Mutating a minibinder against a Kribbella DUF5335 protein

The target is a DUF5335 family protein from Kribbella sp., possibly a single domain of it. Its site consists mainly of strands and neighbouring loops, and the binder is a 76-residue miniprotein.

Target sequence: MITTTTITEIEPDDWQAELDRLTWQHEGDYVTIEVVGASLGDQVEVDRLPFAYVTYDHKADTALIVVGGTTARLPVALRHLITRPVKVVIDQEADSLLITDSDDTTTVVRFYRGE

Starting binder sequence: RRRISESEFALLAPDGRVLLRAYVDVYAEPGGLRAELEIVHSSSGRRRVDSRPVRDYRDVLNPRPMLEVMREILAQ

Backbone model:
């Protein structure tokens, strides 16, 4: 069976612009966040959380994923930091973002449409 | 040991003011995962630190269970 899969590795010079675009594309969405370490083999799936934004700060060489804190029902914001990312991949078919850091830990963000 | 996750939680008042911050680092160690937490009251600067094994990443990357922890700390 042949499926069409669009998986794009983003060049580092484009990380900030592409993650900003992803933020606008998914306004109002929910996300799950998983952290996968090659040496651990573990996967962690977080309940669908209100998406706030994702960005890359080139001065700090840090990717940032922010969820929650947008409604009175979940008044806690989570800022998840990925220092020294080395690979950023957008999988359009799976509606997901994968960020691998210099220690080979991969954070996977899956987007789910809101209402 | 190796830090595999770095996160910050902020508990917000209805007016958007930050009541507590929780800084959470997760480390991979022999035998599993360990979380180191520093929780700071924004108004007083009072701090609580904790270190614990972690069975499930969902608890350290999910603001819902963290909300319960932060509310308990705020009530102290």
């Amino acid at each position: 069976m042949i499926t069409t899969t669009t998986i794009t590795e983003i060049e580092p010079d484009d990380w900030q612009a592409e993650l900003d675009r992803l933020t606008w594309q998914h306004e109002g969405d929910y996300v799950t966040i998983e952290v996968v370490g090659a040496s651990l083999g573990d996967q962690v799936e977080v309940d669908r959380l209100p998406f706030a934004y994702v960005t890359y700060d080139h001065k700090a060489d840090t990717a940032l994923i922010v969820v929650g804190g947008t409604t009175a029902r979940l008044p806690v914001a989570l800022r998840h930091l990925i220092t020294r990312p080395v690979k950023v991949v957008i999988d359009q078919e799976a509606d997901s973002l994968l960020i691998t850091d210099s220690d080979d830990t991969t954070t996977v963000v899956r987007f789910y449409r809101g209402e | 040991r190796r830090r595999i996750s770095e996160s910050e939680f902020a508990l917000l008042a209805p007016d958007g003011r930050v009541l507590l911050r929780a800084y959470v680092d997760v480390y991979a160690e022999p035998g599993g995962l360990r979380a180191e937490l520093e929780i700071v009251h924004s108004s007083s600067g009072r701090r609580r630190v904790d270190s614990r094994p972690v069975r499930d990443y969902r608890d350290v990357l999910n603001p819902r269970p963290m909300l319960e922890v932060m509310r308990e700390i705020l009530a102290q």

All structures and outcomes here are a model's predictions, not laboratory measurements.

At the start, the binder's first strand pairs with the target, with backbone hydrogen bonds from binder residues 6, 8, 10 and 12 to target Leu81, Arg79, Ala77 and Pro75, respectively. The binder's helices cover adjacent surface, including target Val35, Val46 and Val76. Each candidate mutates the template, meaning the best design so far, and is compared with it.

The first candidate combines Glu6Arg, Ser7Thr and Ala10Leu, and is predicted to improve binding. Arg6 keeps the backbone bond to target Leu81 but loses its packing there. Thr7 exchanges serine's hydrogen bond to target His80 for one to Glu45, and rests against Leu78. Leu10 keeps its bond to target Ala77 and now reaches Arg79. Elsewhere, binder Tyr57 gains contacts, while binder Pro63 and Met70 lose some. This comparison cannot divide the credit, and all three mutations enter the template.

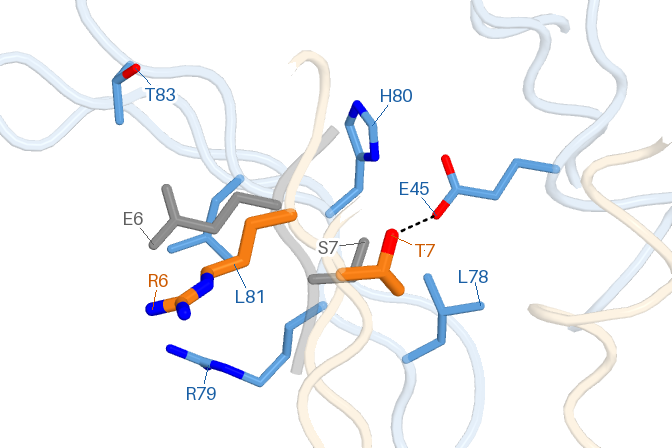
Ser7Thr and Glu6Arg near target Glu45, Leu78, Arg79, His80 and Leu81, with old side chains gray, new ones orange and target residues blue. Dashes in these pictures mark polar contacts in a single prediction; some don't hold up in repeat predictions, and the text doesn't count them.

With Leu12Val, Pro63Phe and Leu67Gln together, predicted affinity falls sharply. The model cannot place this binder reliably. In the template, Leu12 meets target Gly69 and Pro75, Pro63 touches Leu49, and Leu67 covers Pro75 and Val76. Reshaping these largely nonpolar contacts and adding a polar glutamine may be too disruptive, but no single mutation can be blamed.

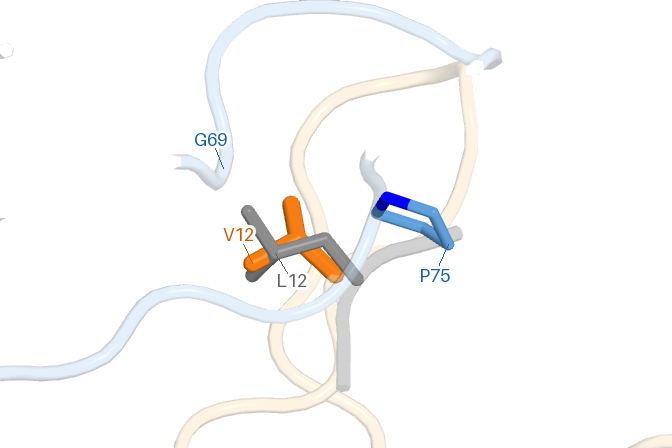
Leu12Val beside target Gly69 and Pro75.

The combination of Arg2Phe, Thr7Met and Glu8Arg is predicted to be very damaging. Again the binder's position is uncertain. The mutations remove the side chains behind Arg2's salt bridge to target Asp103, Thr7's hydrogen bond to Glu45 and Glu8's salt bridge to Arg79. Any of these losses could contribute.

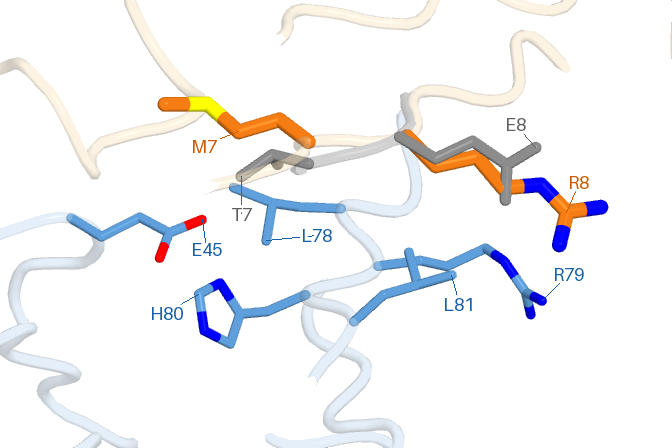
Glu8Arg and Thr7Met, overlaid on the template's pose, near target Glu45, Leu78, Arg79, His80 and Leu81.

Glu8Asp alone is computed to be unfavorable. Aspartate retains the backbone bond, packing and salt bridge with target Arg79, while binder Arg21 comes close to that same positive residue. The shorter acid may hold Arg79 in a less comfortable geometry, so charge alone does not seem sufficient.

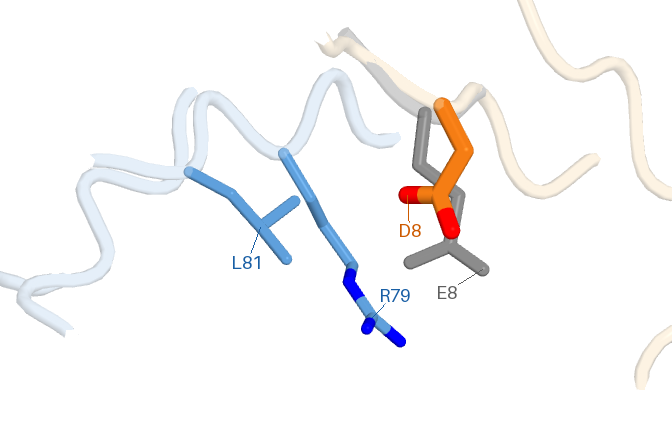
Glu8Asp with target Arg79 and Leu81.

Tyr57Ile, in the binder's first helix, is predicted to be tolerated. Tyrosine touches target Val35, Leu40, Gln43 and Glu45, with a backbone hydrogen bond to Gln43. Isoleucine lacks that bond and sits against Gln43, Val44 and Glu45. New hydrogen bonds from binder Arg2 and Ser5 may offset the losses here and elsewhere. With no clear gain, the template keeps tyrosine.

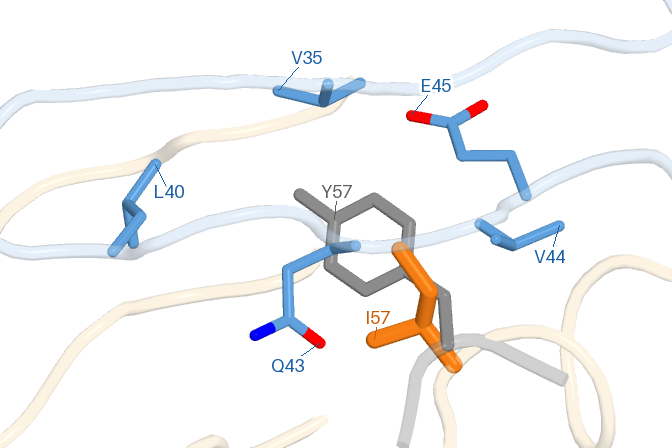
Tyr57Ile among target Val35, Leu40, Gln43, Val44 and Glu45.

Leu11Tyr makes the modelled interaction much weaker. Leucine lies against target Pro75, and tyrosine touches both Pro75 and Val76. However, binder Tyr57 loses contact with target Glu45, and binder Arg58 with Val44. The larger ring may shift how the binder sits, a reminder that extra local contact need not help the whole interface.

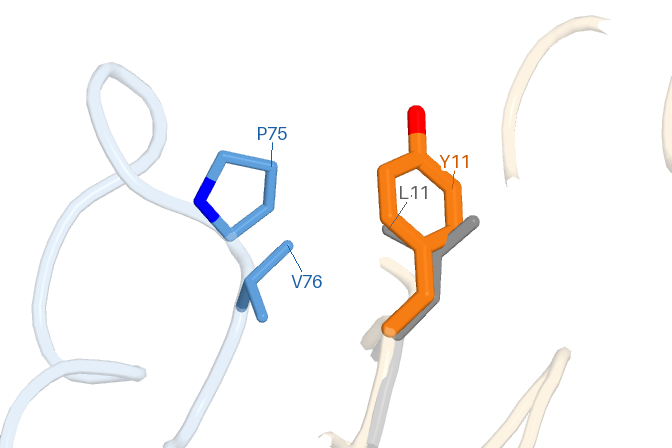
Leu11Tyr next to target Pro75 and Val76.

Arg6Glu, which restores the starting residue, is predicted to impair binding. Glutamate keeps the backbone bond to target Leu81 and regains packing there, but the hydrogen bonds from binder Thr7 to target Glu45 and from binder Tyr57 to Gln43 disappear. Arginine therefore appears to contribute in its own right, perhaps because a positive charge suits this acidic target, although it shows no salt bridge.

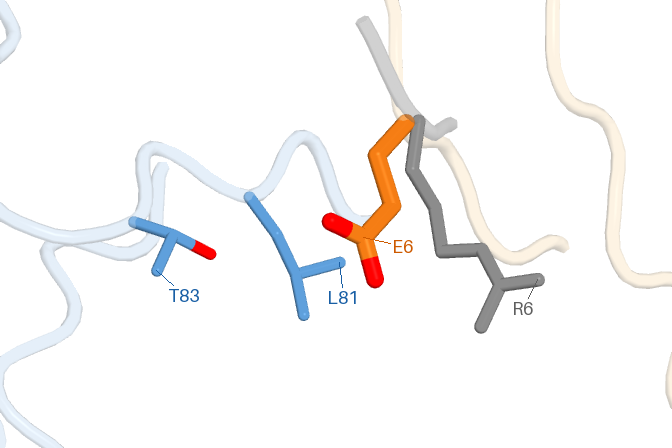
Arg6Glu near target Leu81 and Thr83.

Leu10Ala, another reversion, is computed to be strongly unfavorable. The backbone bond to target Ala77 survives, but alanine is too short to reach Arg79. Arginine has a hydrocarbon stretch beneath its charged tip, and leucine probably supplies a useful nonpolar surface against it. The template keeps Leu10.

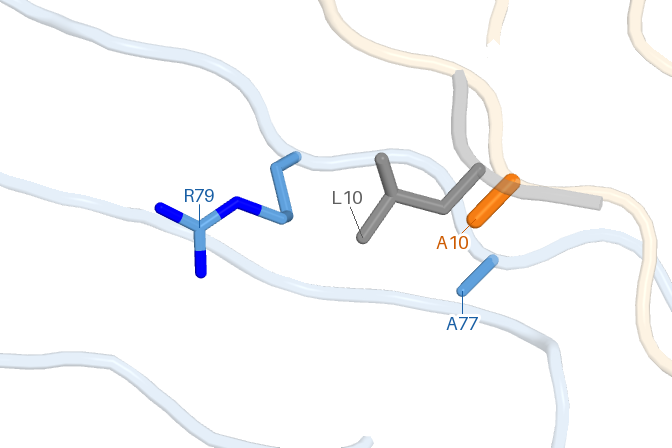
Leu10Ala with target Ala77 and Arg79.

When Ile4Leu, Arg6Met and Tyr57Trp are made together, predicted affinity falls. Leu4 touches target Leu40 just as isoleucine does. Met6 adds packing against Leu81 but gives up the positive charge. Trp57 retains contact with Val35 and Gln43, while losing Leu40, Glu45 and the hydrogen bond to Gln43. Either of the latter two mutations is a plausible cause, but their effects cannot be separated.

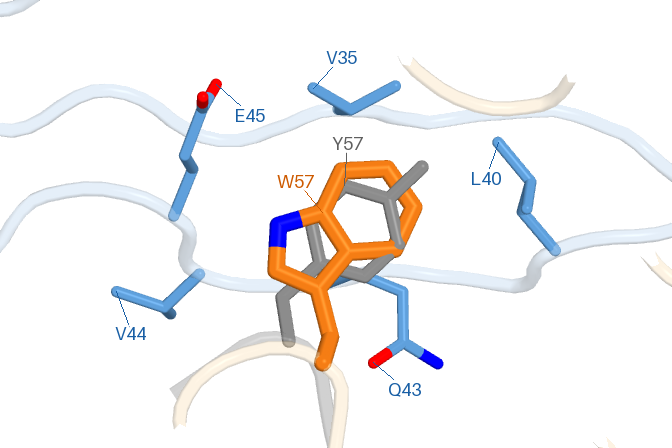
Tyr57Trp near target Val35, Leu40, Gln43, Val44 and Glu45.

Ser5Thr is predicted to be advantageous. Serine only grazes target His80, whereas threonine nestles against His80 and Val35. The added methyl group probably fills a small space, and threonine's branched shape generally suits strands. Thr5 is carried into the template.

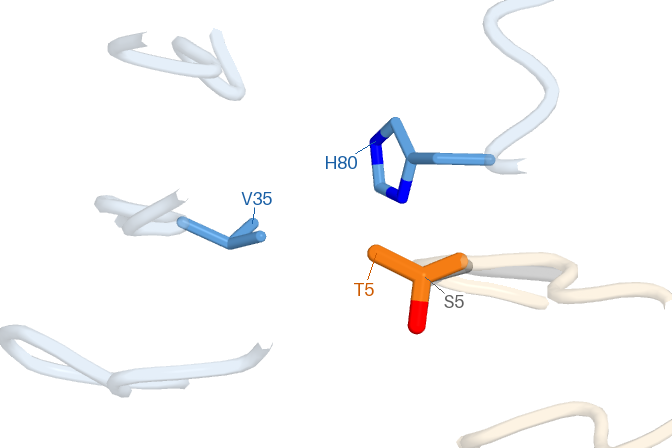
Ser5Thr beside target Val35 and His80.

With Phe9His, the modelled interaction gets stronger. Both rings lie against target Val76 and Leu78, so the local contacts do not explain the gain. Elsewhere, binder Thr7 now touches target His80, binder Glu8 reaches Leu81, and binder Arg58 forms a backbone bond with Val44, while binder Thr5 and Arg2 lose packing. The smaller ring may let the binder settle differently. His9 joins the template.

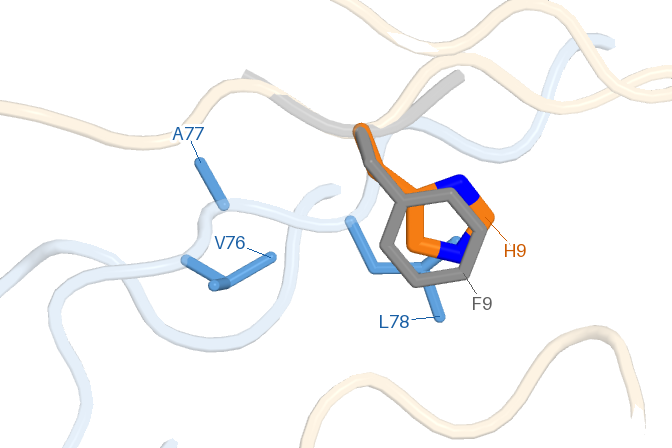
Phe9His against target Val76, Ala77 and Leu78.

Leu12Gln leaves predicted affinity about the same. Leucine contacts target Gly69 and makes a backbone bond to Pro75, while glutamine only brushes them. Neighbouring binder Leu11 gains contact with target Val76, which may compensate. This end of the paired strand seems forgiving, and the template is unchanged.

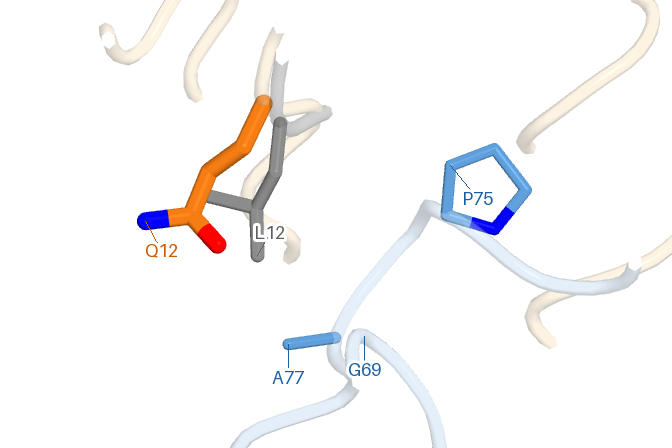
Leu12Gln near target Gly69, Pro75 and Ala77.

Glu8Arg, now on its own, is predicted to impair binding severely. No reliable bound arrangement emerges. The template's glutamate forms a salt bridge with target Arg79 and lies against both Arg79 and Leu81. Arginine would replace that attraction with repulsion, the likeliest explanation. This mutation could also have been enough to undo the earlier combination containing it.

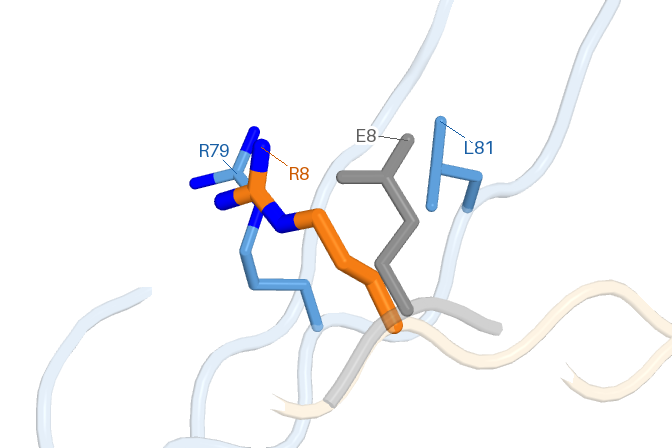
Glu8Arg, overlaid on the template's pose, with target Arg79 and Leu81.

Asp56Trp, in a binder loop, is computed to be roughly neutral. Aspartate only skims target Gln43 and Val44, and even the much larger tryptophan merely grazes Gln43. Binder Tyr57 gains contact with target Leu40 as binder Arg58 loses its packing against Val44. Position 56 seems peripheral, and aspartate stays.

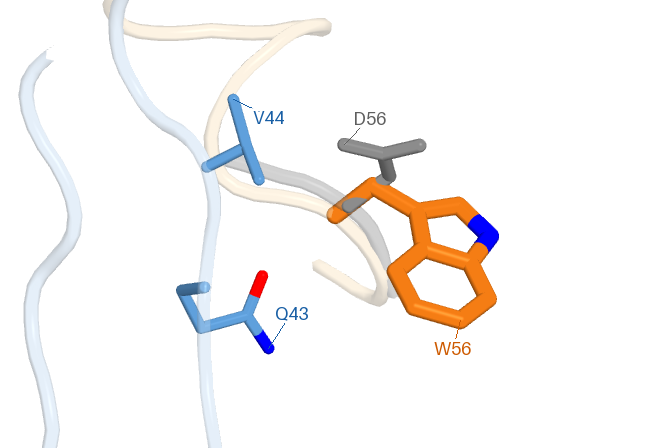
Asp56Trp beside target Gln43 and Val44.

For Thr5Leu, predicted affinity drops steeply. In the current template, threonine sits just within reach of target Val35, Glu45 and His80, and leucine makes fuller contact with Val35 and His80. Yet binder Thr7 loses target Leu78, and binder Arg55 and Tyr57 lose their hydrogen bonds to Gln43. Taken with the serine comparison, this suggests room for threonine, while leucine pushes neighbouring contacts apart.

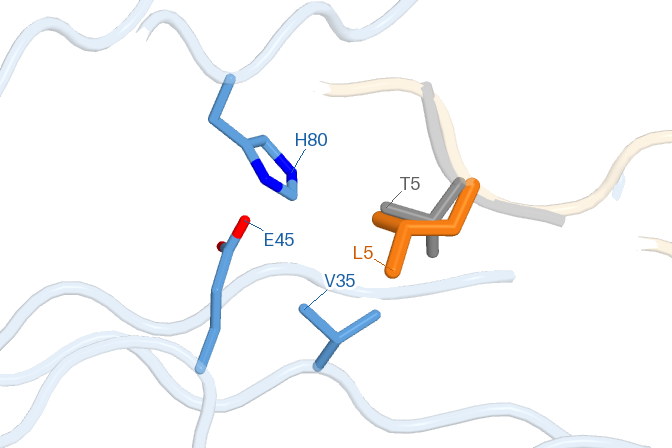
Thr5Leu among target Val35, Glu45 and His80.

Leu12Tyr is predicted to be tolerated. Tyrosine preserves the contact with target Gly69 and the backbone bond to Pro75, and binder Leu11 again picks up Val76. Since glutamine is also accepted, side-chain identity appears to matter little among these three. The template retains leucine.

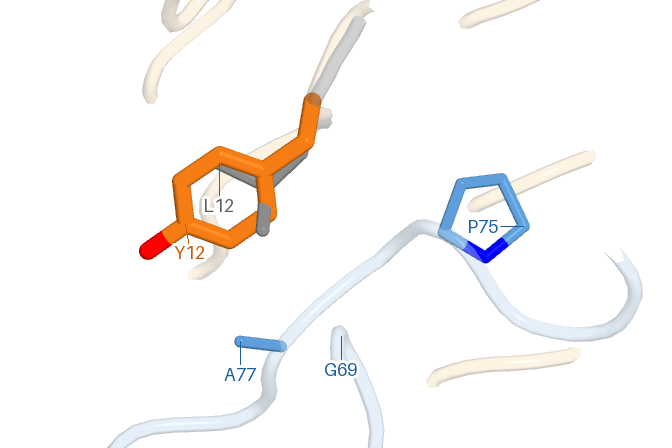
Leu12Tyr near target Gly69, Pro75 and Ala77.

Leu61Met, in the first helix, is computed to be highly unfavorable. Both residues touch target Glu45, but binder His9 loses target Val76, and the hydrogen bonds from binder Arg58 to Val44 and binder Asn62 to the Glu45 backbone vanish. Leucine's compact, branched shape may position this region in a way that flexible methionine cannot.

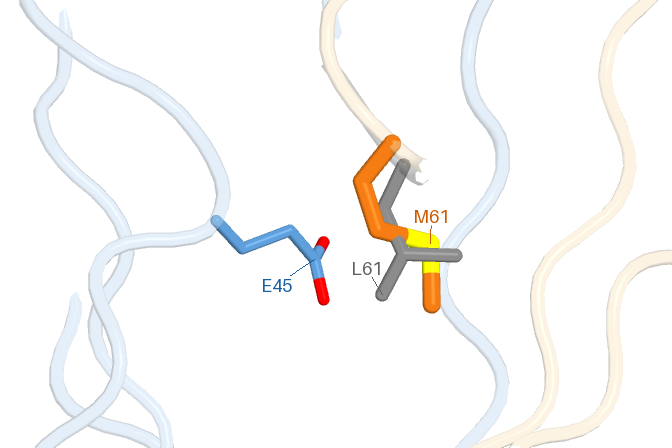
Leu61Met against target Glu45.

With Arg58Trp, the modelled interaction gets weaker. Tryptophan keeps the backbone bond and packing with target Val44 and adds contact with Asp47, so lost contacts do not account for the result. Arginine's positive charge may simply suit the surroundings of target Glu45 and Asp47 better than a bulky neutral ring. Arg58 remains.

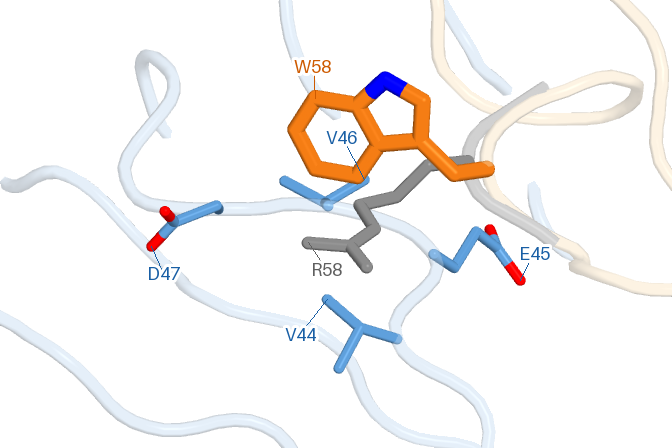
Arg58Trp near target Val44, Glu45, Val46 and Asp47.

The best design overall is the template reached with Phe9His, carrying Ser5Thr, Glu6Arg, Ser7Thr, Phe9His and Ala10Leu. It is predicted to bind far better than the starting design, and the model is confident about its interface.

Final binder sequence: RRRITRTEHLLLAPDGRVLLRAYVDVYAEPGGLRAELEIVHSSSGRRRVDSRPVRDYRDVLNPRPMLEVMREILAQ

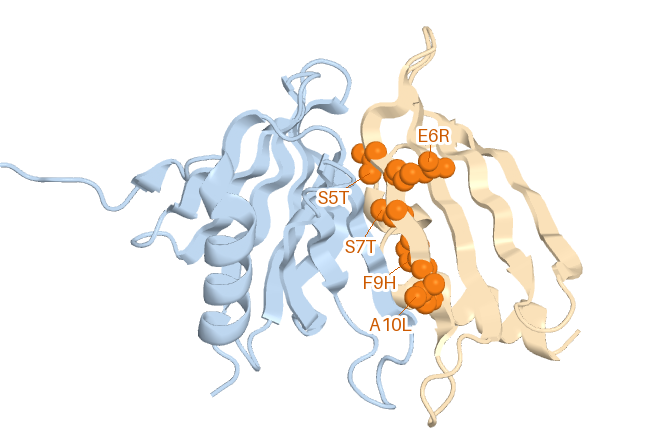
The final complex, with the target pale blue, the binder pale orange and side chains that differ from the start shown as orange spheres.

The predictions favor a binder strand paired along target Pro75 to Leu81, with particular care around target Arg79. There, binder position 8 does best with glutamate for the salt bridge, and position 10 with leucine for nonpolar contact. Along the same strand, they favor threonine at 5, arginine at 6, histidine at 9 over target Val76 and Leu78, and leucine at 11 against Pro75. Thr7 fits against target Leu78 and His80, though its contribution is not isolated.

A second contact region lies along target Gln43 to Glu45, where the predictions favor binder Arg58 and Leu61 and accept tyrosine or isoleucine at 57. Binder Pro63 and Leu67 cover the nonpolar patch around target Val76, but neither is tested alone. Positions 12 and 56 appear to offer the most freedom. The changes to avoid, by these predictions, are a positive or shortened side chain at 8, alanine at 10, glutamate at 6, methionine at 61, and added bulk at 5, 11 or 58, even where it creates new contacts.